One glutamate stands out in a site crowded with arginines. It sits on a helix of a glutathione-specific gamma-glutamylcyclotransferase from Rhodospirillales, an enzyme family that breaks down glutathione. The binder is a nanobody, which reaches this site with its three CDR loops, mostly CDR2 and CDR3. The structures and the rankings below all come from a computational model; nobody has measured them.

Target sequence: MPTPTDDFWLFAYGSLMWDADFPHAETRPARLYGYHRALCLYSFDYRGTREVPGLVLGLDRGGSCRGLGFRIRGRDRDAVMAHLHERETSEGEYHLRWLKMTVGAETVTGAAFVVNHANDYYAGPRPPDEAARMVAQGHGRRGACVDYLKNTVAHLREMGIRDQGLERVLREVGQLLHQREPVLDRKP

Starting nanobody sequence: QVQLVESGGGLVQTGGSLRLSCAASGRTDDVAITGWFRQAPGKEREFVSSISKSGRYIFYANSVKGRFTISRDNAKNTVYLQMNSLKAEDTAVYYCAARRYRDSDDEDDDEYNYWGQGTQVTVSS

The two are predicted to dock like this:
Amino acid sequence: MPTPTDDFWLFAYGSLMWDADFPHAETRPARLYGYHRALCLYSFDYRGTREVPGLVLGLDRGGSCRGLGFRIRGRDRDAVMAHLHERETSEGEYHLRWLKMTVGAETVTGAAFVVNHANDYYAGPRPPDEAARMVAQGHGRRGACVDYLKNTVAHLREMGIRDQGLERVLREVGQLLHQREPVLDRKP
Amino acid sequence: QVQLVESGGGLVQTGGSLRLSCAASGRTDDVAITGWFRQAPGKEREFVSSISKSGRYIFYANSVKGRFTISRDNAKNTVYLQMNSLKAEDTAVYYCAARRYRDSDDEDDDEYNYWGQGTQVTVSS
């Protein structure tokens, strides 16, 4: 009879928070140390194109990040990890790391997918106005990058989280889109 | 400022049910999460359940999942905890608590800003 492996915690900071497509036994608010949520990855397919890219979320080094923890039972570990690697690292955009986090009142070591700085998808840190221009321009297979950012901020607010960086970018996107209006704005 | 008033505690037999209510008043527009904690004699206060303002995000402690159901009625600014299949281990003072919106990288780990006075739940065999 096999001995089950221990349960583990998975940290979610973006779409996994509202679109968890894997078995989990428990969900709790969590805080990851050492990394922060940022629009630090190019979107070349879902929220932009190679020619006109958008930006999507990653965990970049520095600070801390509030999100959700999912407790994964040991018996599900291998299947869930294989699924998440396929979902999160198919283009090499993320590394799996085991990092310090709090889940409720407990401090644990949990799994998190953080950005791969060596990958071509890494967009680096950007000033909010530059990030806003990329978000405003991005349209891809899953729709407008603006809608991605709006949806992300809405879910974070529902969790009681005000991500100042993302909210600033969203405000600047709104200013850009207001100036451009939906009419055909043509270059000279 | 938010005031929280619990009600619905009492004495119940093992296997029975109770429904707790937490009525919120004051500046409730800044409340993002409302939840329940409990403290048994000689033990630390522990998380039981919480619910977001829209009801989209609901969390349960493992010890109560499947037996307790949290819900809310925003027209009444009230959060409910339906407790079924009660066990002696559920005996505790139950506290309603509420958390304001806060920054993602906020250094303080104080999870909840407002607390009720508590209501006693006693489960007898």
């Amino acid at each position: 009879m096999p001995t089950p492996t221990d349960d583990f915690w998975l940290f979610a900071y973006g779409s996994l928070m509202w679109d968890a497509d894997f078995p989990h036994a428990e969900t709790r608010p969590a805080r990851l140390y050492g990394y922060h949520r940022a629009l630090c990855l190019y979107s070349f397919d879902y929220r932009g194109t190679r020619e006109v890219p958008g930006l999507v979320l990653g965990l970049d080094r520095g600070g801390s990040c509030r999100g959700l923890g999912f407790r994964i039972r040991g018996r599900d570990r291998d299947a869930v990890m294989a699924h998440l690697h396929e979902r999160e690292t198919s283009e090499g955009e993320y590394h799996l790391r085991w990092l310090k986090m709090t889940v409720g009142a407990e401090t644990v070591t949990g799994a998190a997918f953080v950005v791969n700085h060596a990958n071509d998808y890494y967009a680096g840190p950007r000033p909010p106005d530059e990030a806003a221009r990329m978000v405003a321009q991005g349209h891809g297979r899953r729709g407008a990058c603006v809608d991605y950012l709006k949806n992300t901020v809405a879910h974070l607010r529902e969790m009681g989280i005000r991500d100042q960086g993302l909210e600033r970018v969203l405000r600047e996107v709104g200013q850009l889109l207001h100036q451009r209006e939906p009419v055909l704005d043509r270059k000279p | 400022q938010v005031q929280l008033v619990e009600s619905g505690g009492g004495l119940v037999q093992t296997g029975g049910s109770l429904r707790l209510s937490c009525a919120a008043s004051g500046r409730t527009d800044d409340v993002a999460i409302t939840g329940w904690f409990r403290q048994a004699p000689g033990k630390e206060r522990e998380f039981v359940s919480s619910i977001s303002k829209s009801g989209r995000y609901i969390f349960y402690a493992n010890s109560v999942k499947g037996r307790f159901t949290i819900s809310r009625d925003n027209a009444k600014n009230t959060v409910y905890l339906q407790m079924n299949s009660l066990k002696a281990e559920d005996t505790a003072v139950y506290y309603c608590a509420a958390r304001r919106y806060r920054d993602s990288d906020d250094e303080d780990d104080d999870e909840y800003n407002y607390w009720g006075q508590g209501t006693q739940v006693t489960v007898s065999s």

Residues are numbered sequentially along each chain, not by an antibody scheme. The glutamate is the target's Glu158. Its arginine neighbors include Arg31, Arg37, Arg66 and Arg162 on strands, and Arg157 on the helix. The parent is the running best design, at first the starting nanobody, and each round tests mutations against it.

Round 1: phenylalanine in place of Ser104

Problem: Can a large aromatic side chain replace a small polar one in the middle of the binder's CDR3?

Solution: This mutation ranks lower, so the parent stays. Ser104 hydrogen-bonds to the target's Arg37 through its side chain, touches Asp163, and pairs backbone to backbone with Arg66 and Arg162. The model cannot place Phe104 reliably, so its contacts are unknown. Phenylalanine has no polar group to offer Arg37, which may be part of the cost.

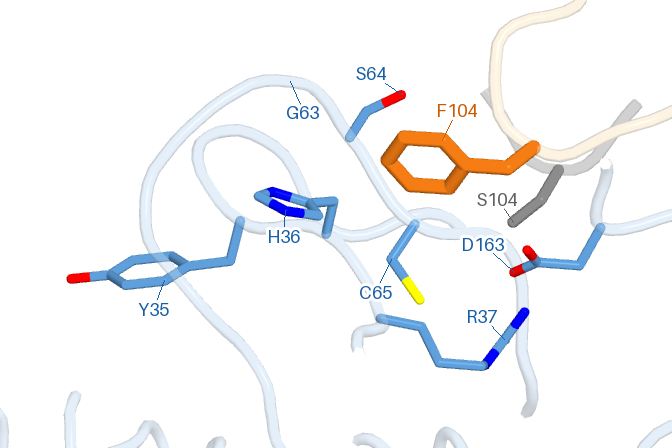
Phenylalanine in place of Ser104, with the old side chain in gray, the new one in orange and target residues, including Arg37 and Asp163, in blue. These views use one predicted model apiece and draw its polar contacts as dashes; the text goes by what most predictions agree on, which may be fewer bonds.

Round 2: asparagine in place of Asp30, threonine in place of Asp103

Problem: What happens when two acids, one in CDR1 and one in CDR3, both lose their charge?

Solution: The pair comes out behind in the prediction, and the parent is unchanged. Asp30 has no steady partner on the target, while Asp103 hydrogen-bonds to and packs against the target's Gln164. Neither new side chain gets a trustworthy position. Giving up negative charge beside so many arginines is a plausible cost, but the two mutations are not separated.

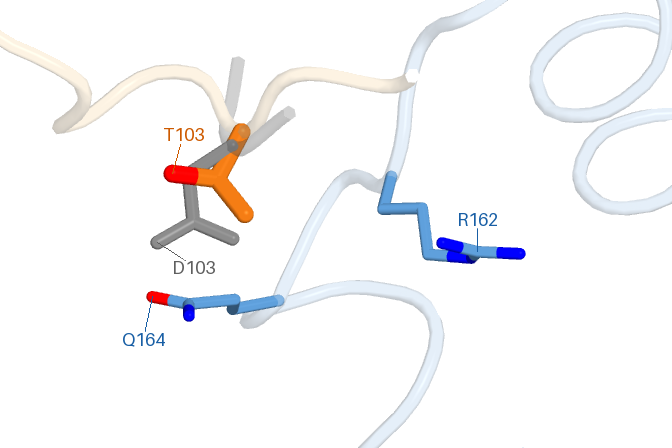
Threonine in place of Asp103, near the target's Arg162 and Gln164.

Round 3: histidine in place of Arg100, tryptophan in place of Glu111

Problem: Is there anything to gain at two CDR3 positions by swapping charged side chains for ring-bearing ones?

Solution: Together they are predicted to be harmful, and the parent is kept. Arg100 only grazes the target's Gly160, and Glu111 only grazes its Gly104. With so little contact to lose and no dependable model of the new side chains, the contacts do not explain this result.

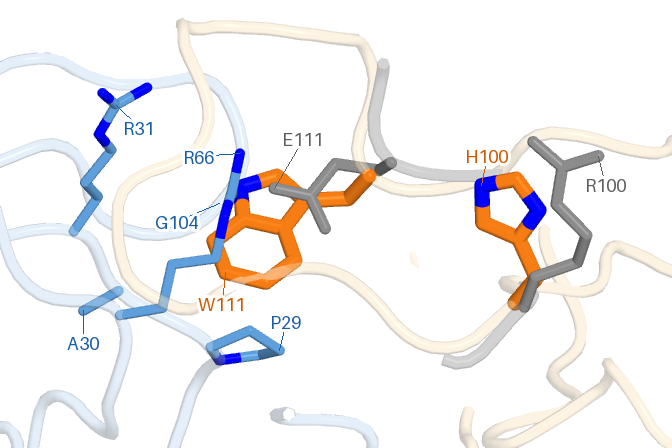
Histidine in place of Arg100 and tryptophan in place of Glu111, with target residues including Arg31, Arg66 and Gly104.

Round 4: tyrosine in place of Phe59

Problem: Does one added hydroxyl matter on an aromatic ring in CDR2?

Solution: It does here: the mutation is predicted to bind more weakly, and the parent holds. Phe59 packs against the target's Thr27, Arg28, Pro29, Leu68 and Met159. The model gives no firm placement for Tyr59. A likely reason is that the extra polar group sits poorly among these largely nonpolar contacts.

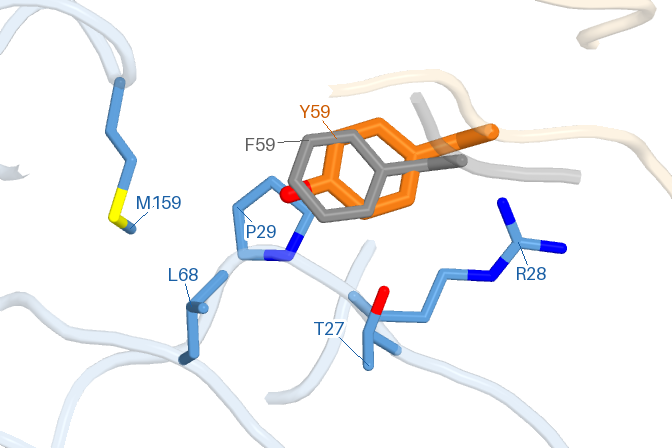
Tyrosine in place of Phe59, near the target's Arg28, Pro29, Leu68 and Met159.

Round 5: leucine in place of Arg102

Problem: Can CDR3 do without one of its positive charges?

Solution: The mutation is predicted to be beneficial, and Leu102 is carried into the new parent. Arg102 lies close to the target's Arg66, like charge against like. Leu102 still packs on Arg66 and keeps the backbone hydrogen bonds with Gly160 and Arg162, although the binder's Ile33 loses its packing on Met159. Relief of the repulsion is the simplest explanation.

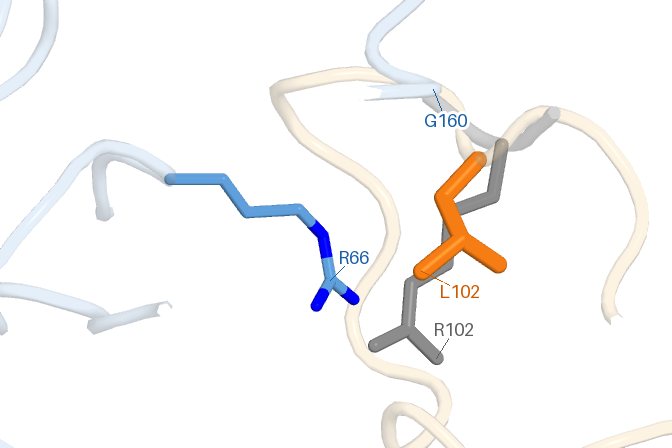
Leucine in place of Arg102, near the target's Arg66 and Gly160.

Round 6: serine in place of Asp105, proline in place of Glu107

Problem: Can two acids in CDR3 give way to uncharged residues?

Solution: The pair comes out ahead in the prediction, and both mutations join the parent. Asp105 had no steady contact, whereas Ser105 hydrogen-bonds to the target's Ser64 through its own backbone, and its side chain bonds to the backbone of Ser64. Glu107 merely brushed Arg31; Pro107 makes a backbone hydrogen bond to it. These added bonds may account for the gain, but its split between the two is unknown.

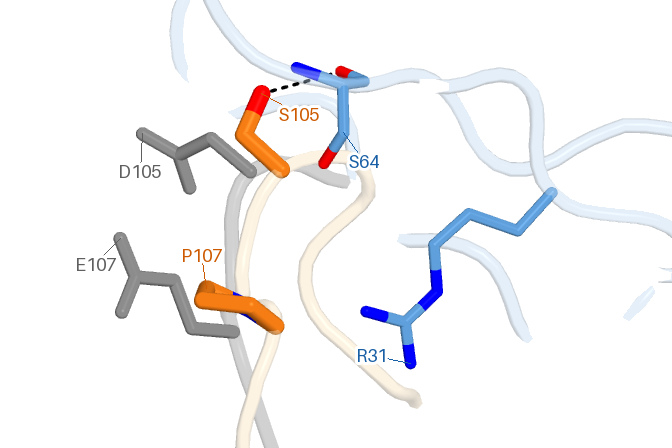
Serine in place of Asp105 and proline in place of Glu107, near the target's Ser64 and Arg31.

Round 7: tryptophan in place of Tyr57, phenylalanine in place of Ser104

Problem: How does a larger aromatic in CDR2 fare alongside phenylalanine at 104, now on the improved parent?

Solution: The double mutant ranks far lower, and the parent survives. Tyr57 packs on the target's Glu158 and Met159. Ser104 bonds to Arg37 and to the backbone of Arg66 through its side chain. Neither replacement is placed with confidence. Phe104 also fell behind when tried alone, so its loss of polarity probably contributes; the share due to Trp57 is unknown.

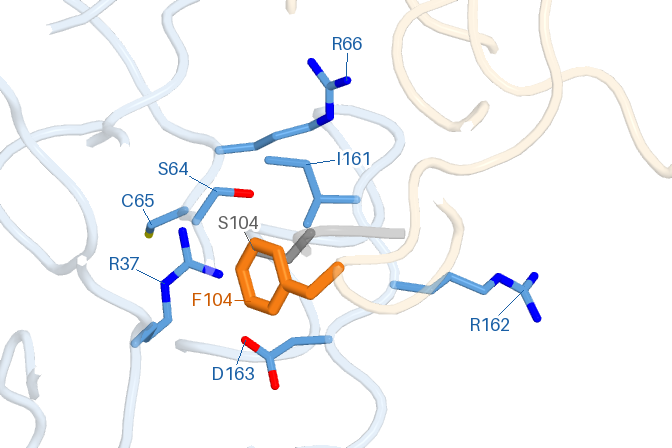
Phenylalanine in place of Ser104, with target residues including Arg37, Arg66, Arg162 and Asp163.

Round 8: valine in place of Ile33, proline in place of Asp103

Problem: Will a slight trim in CDR1 and a rigid residue in CDR3 be tolerated?

Solution: The prediction puts this pair behind the parent, which remains in place. Val33 grazes the target's Met159 and Gly160 just as Ile33 did. Pro103 keeps a backbone hydrogen bond to Arg66 but loses the side-chain bond and packing that Asp103 gave Gln164. The binder's Arg99 and Ser104 pick up new bonds to Gly160 and Asp163, while Ser104 drops one to Arg66. The lost polar contact at Gln164 may outweigh the gains.

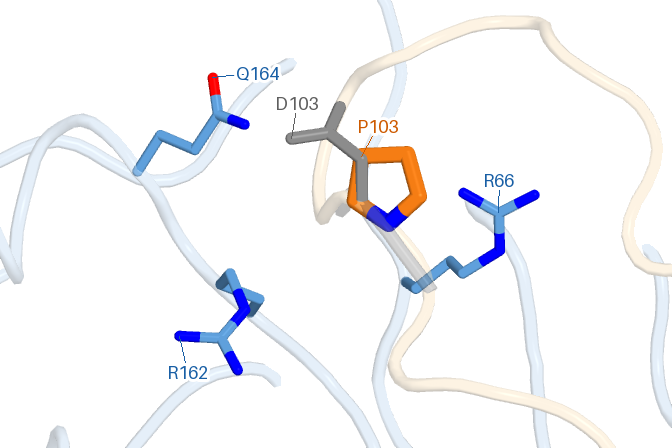
Proline in place of Asp103, near the target's Arg66, Arg162 and Gln164.

Round 9: tyrosine in place of Asp103, serine in place of Pro107

Problem: Could an aromatic ring serve at 103 while 107 becomes small and polar?

Solution: No, by a wide margin: the combination is predicted to be strongly deleterious, and the parent stands. Asp103 bonds to the target's Arg66 by its backbone and to Gln164 by its side chain, and Pro107 has its backbone bond to Arg31. The variant's contacts cannot be read with confidence. Loss of the acid at 103 is one possible cause, but the pair hides which mutation matters more.

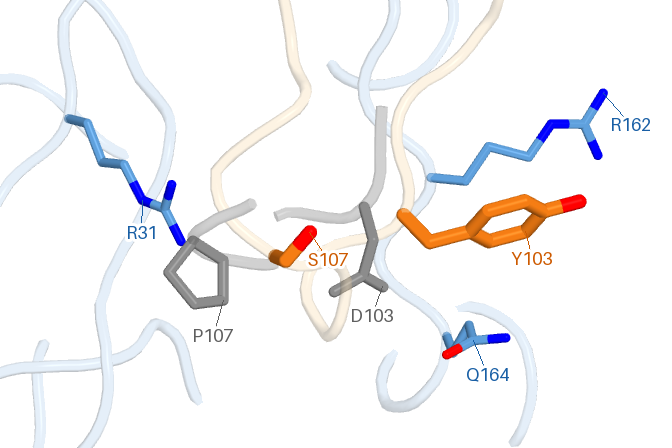
Tyrosine in place of Asp103 and serine in place of Pro107, near the target's Arg31, Arg162 and Gln164.

Round 10: leucine in place of Ser54, serine in place of Asp108

Problem: What if CDR2 swaps a polar side chain for a greasy one, and CDR3 sheds another acid?

Solution: The pair is predicted to bind much more tightly, and both mutations enter the parent. Leu54 gives up the serine's side-chain bond to the target's Glu158 but packs on it and keeps the backbone bond. The binder's Gly55 and Arg56 add backbone bonds to Glu158, and Tyr57 bonds to His155. Ser108 gains backbone bonds to Arg31 and Arg66, while Asp106 loses one to Arg31. The richer hydrogen bonding probably helps, though neither mutation can claim the credit alone.

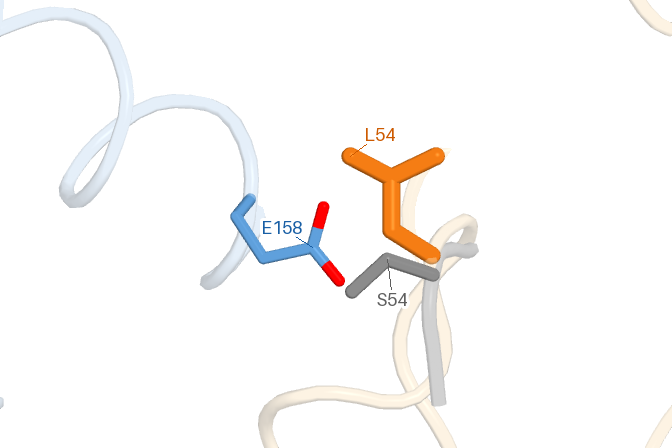
Leucine in place of Ser54, near the target's Glu158.

Round 11: phenylalanine in place of Tyr57, tyrosine in place of Phe59

Problem: Can two CDR2 aromatics trade a hydroxyl, one losing it and the other gaining it?

Solution: This exchange ranks far lower, leaving the parent as it was. Tyr57 hydrogen-bonds to the target's His155 and packs on Glu158 and Met159; Phe59 packs on Thr27, Arg28, Pro29 and Leu68. The variant has no reliable pose. Phe57 cannot make the tyrosine's side-chain bond, a likely cost, and Tyr59 already fell behind on its own.

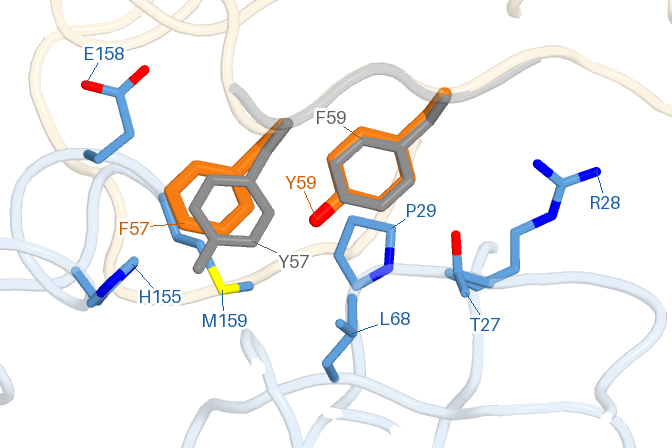
Phenylalanine in place of Tyr57 and tyrosine in place of Phe59, laid onto the earlier design's pose, with target residues including His155, Glu158 and Leu68.

Round 12: aspartate in place of Ser52

Problem: Does CDR2 accept a negative charge at position 52?

Solution: The mutation is predicted to be highly harmful, and the parent is retained. Ser52 hydrogen-bonds to the target's Glu158 and packs on it; Asp52 scarcely meets it. The backbone bonds from the binder's Leu54, Gly55 and Arg56 to Glu158 vanish too, although Arg56 forms a salt bridge with it. Two negative charges facing each other probably repel.

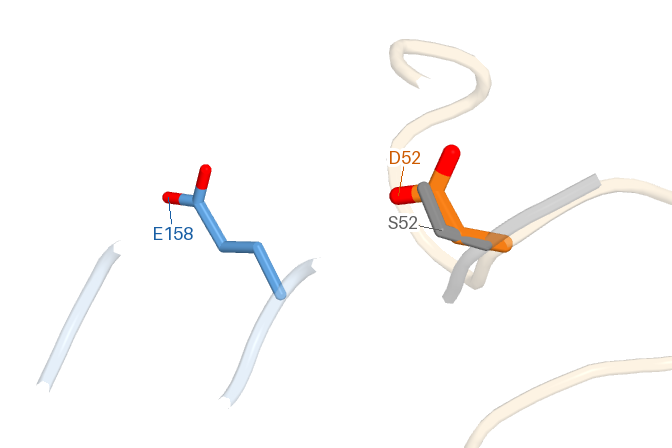
Aspartate in place of Ser52, near the target's Glu158.

Round 13: tryptophan in place of Leu102, lysine in place of Asp103

Problem: How do a bulkier side chain and a reversed charge do, side by side in CDR3?

Solution: They come out far behind in the prediction, and the parent is untouched. Leu102 packs on the target's Arg66 and pairs through its backbone with Gly160 and Arg162. Asp103 packs on Gln164 and has a backbone bond to Arg66. Neither newcomer is placed dependably. A positive lysine among arginines is a plausible problem, but Trp102 could be equally at fault.

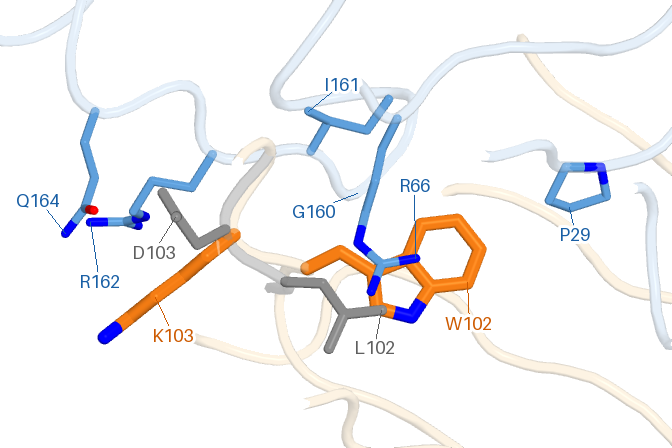
Tryptophan in place of Leu102 and lysine in place of Asp103, with target residues including Arg66, Gly160, Arg162 and Gln164.

Round 14: valine in place of Ser52, threonine in place of Pro107

Problem: Would an uncharged, nonpolar residue suit position 52, with threonine at 107?

Solution: The pair is predicted to bind far more weakly, so the parent persists. Val52 only skims the target's Glu158 and Met159, and the backbone bonds from Leu54, Gly55 and Arg56 to Glu158 disappear. An Arg56 salt bridge to Glu158 and extra packing by Phe47 and Phe59 do not compensate. Thr107 keeps the backbone bond to Arg31. Valine's inability to hydrogen-bond through its side chain is a likely factor, but the pair leaves this unproven.

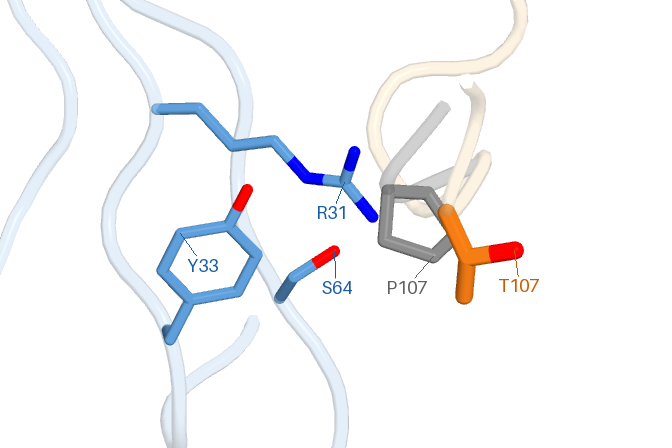
Threonine in place of Pro107, near the target's Arg31, Tyr33 and Ser64.

Round 15: leucine in place of Tyr57, threonine in place of Ser108

Problem: Can a plain greasy side chain stand in for the tyrosine at 57, with threonine at 108?

Solution: The pair ranks far below the parent. Leu57 packs on the target's Met159 but loses the bond to His155 and the packing on Glu158. Thr108 keeps its backbone bonds to Arg31 and Arg66. Bonds from the binder's Gly55, Arg99 and Ser104 are lost as well. The missing polar, aromatic group at 57 is the likelier cause, though the mutations are not isolated.

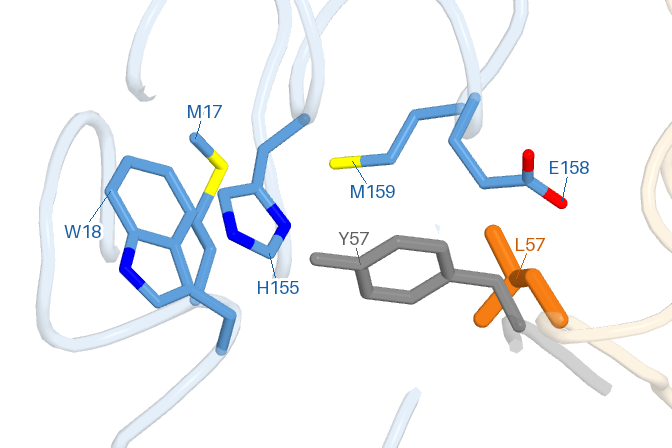
Leucine in place of Tyr57, with target residues including His155, Glu158 and Met159.

The final design

The best design is the parent from round 10. It carries Leu54, Leu102, Ser105, Pro107 and Ser108, and is predicted to bind far more tightly than the starting nanobody.

Final sequence: QVQLVESGGGLVQTGGSLRLSCAASGRTDDVAITGWFRQAPGKEREFVSSISKLGRYIFYANSVKGRFTISRDNAKNTVYLQMNSLKAEDTAVYYCAARRYLDSSDPSDDEYNYWGQGTQVTVSS

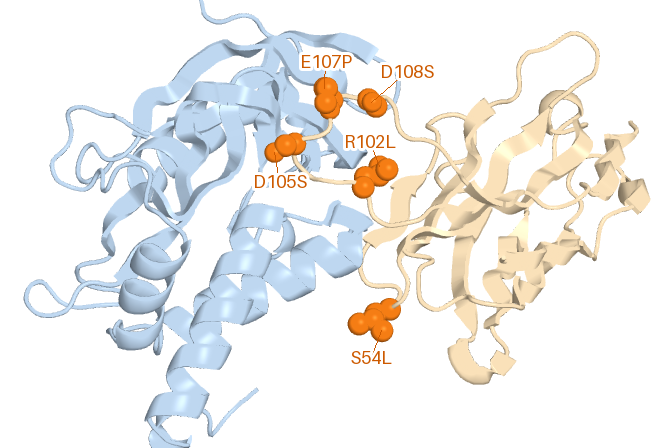
The whole final complex, with the target in pale blue, the binder in pale orange and the side chains that differ from the start as orange spheres.

What this target wants from a binder

The predictions favor a CDR2 that gathers around the target's Glu158. Position 52 seems to want a small, uncharged side chain that can hydrogen-bond; aspartate alone and valine in a pair both fall far behind. Leucine at 54 looks good, though it is tested only together with Ser108. Tyrosine is favored at 57, where tryptophan, phenylalanine and leucine all fail, each in a pair. Phenylalanine is favored at 59, where tyrosine loses even alone.

In CDR3, the predictions favor a backbone that runs along the target's Arg31, Ser64, Arg66, Gly160 and Arg162. Uncharged leucine at 102 beats arginine in a clean test. Serine suits 104, and phenylalanine there is best avoided. Aspartate at 103 outlasts threonine, proline, tyrosine and lysine, always in pairs. Serine at 105 and 108 and proline at 107 are favored as parts of winning pairs.

Charge needs placing with care. The predictions disfavor a positive side chain against Arg66 at position 102 and a negative one facing Glu158 at position 52. Yet not every acid should go: in the final model the binder's Asp109 and Asp110 form salt bridges with the target's Arg31 and Arg66, although no round tests them.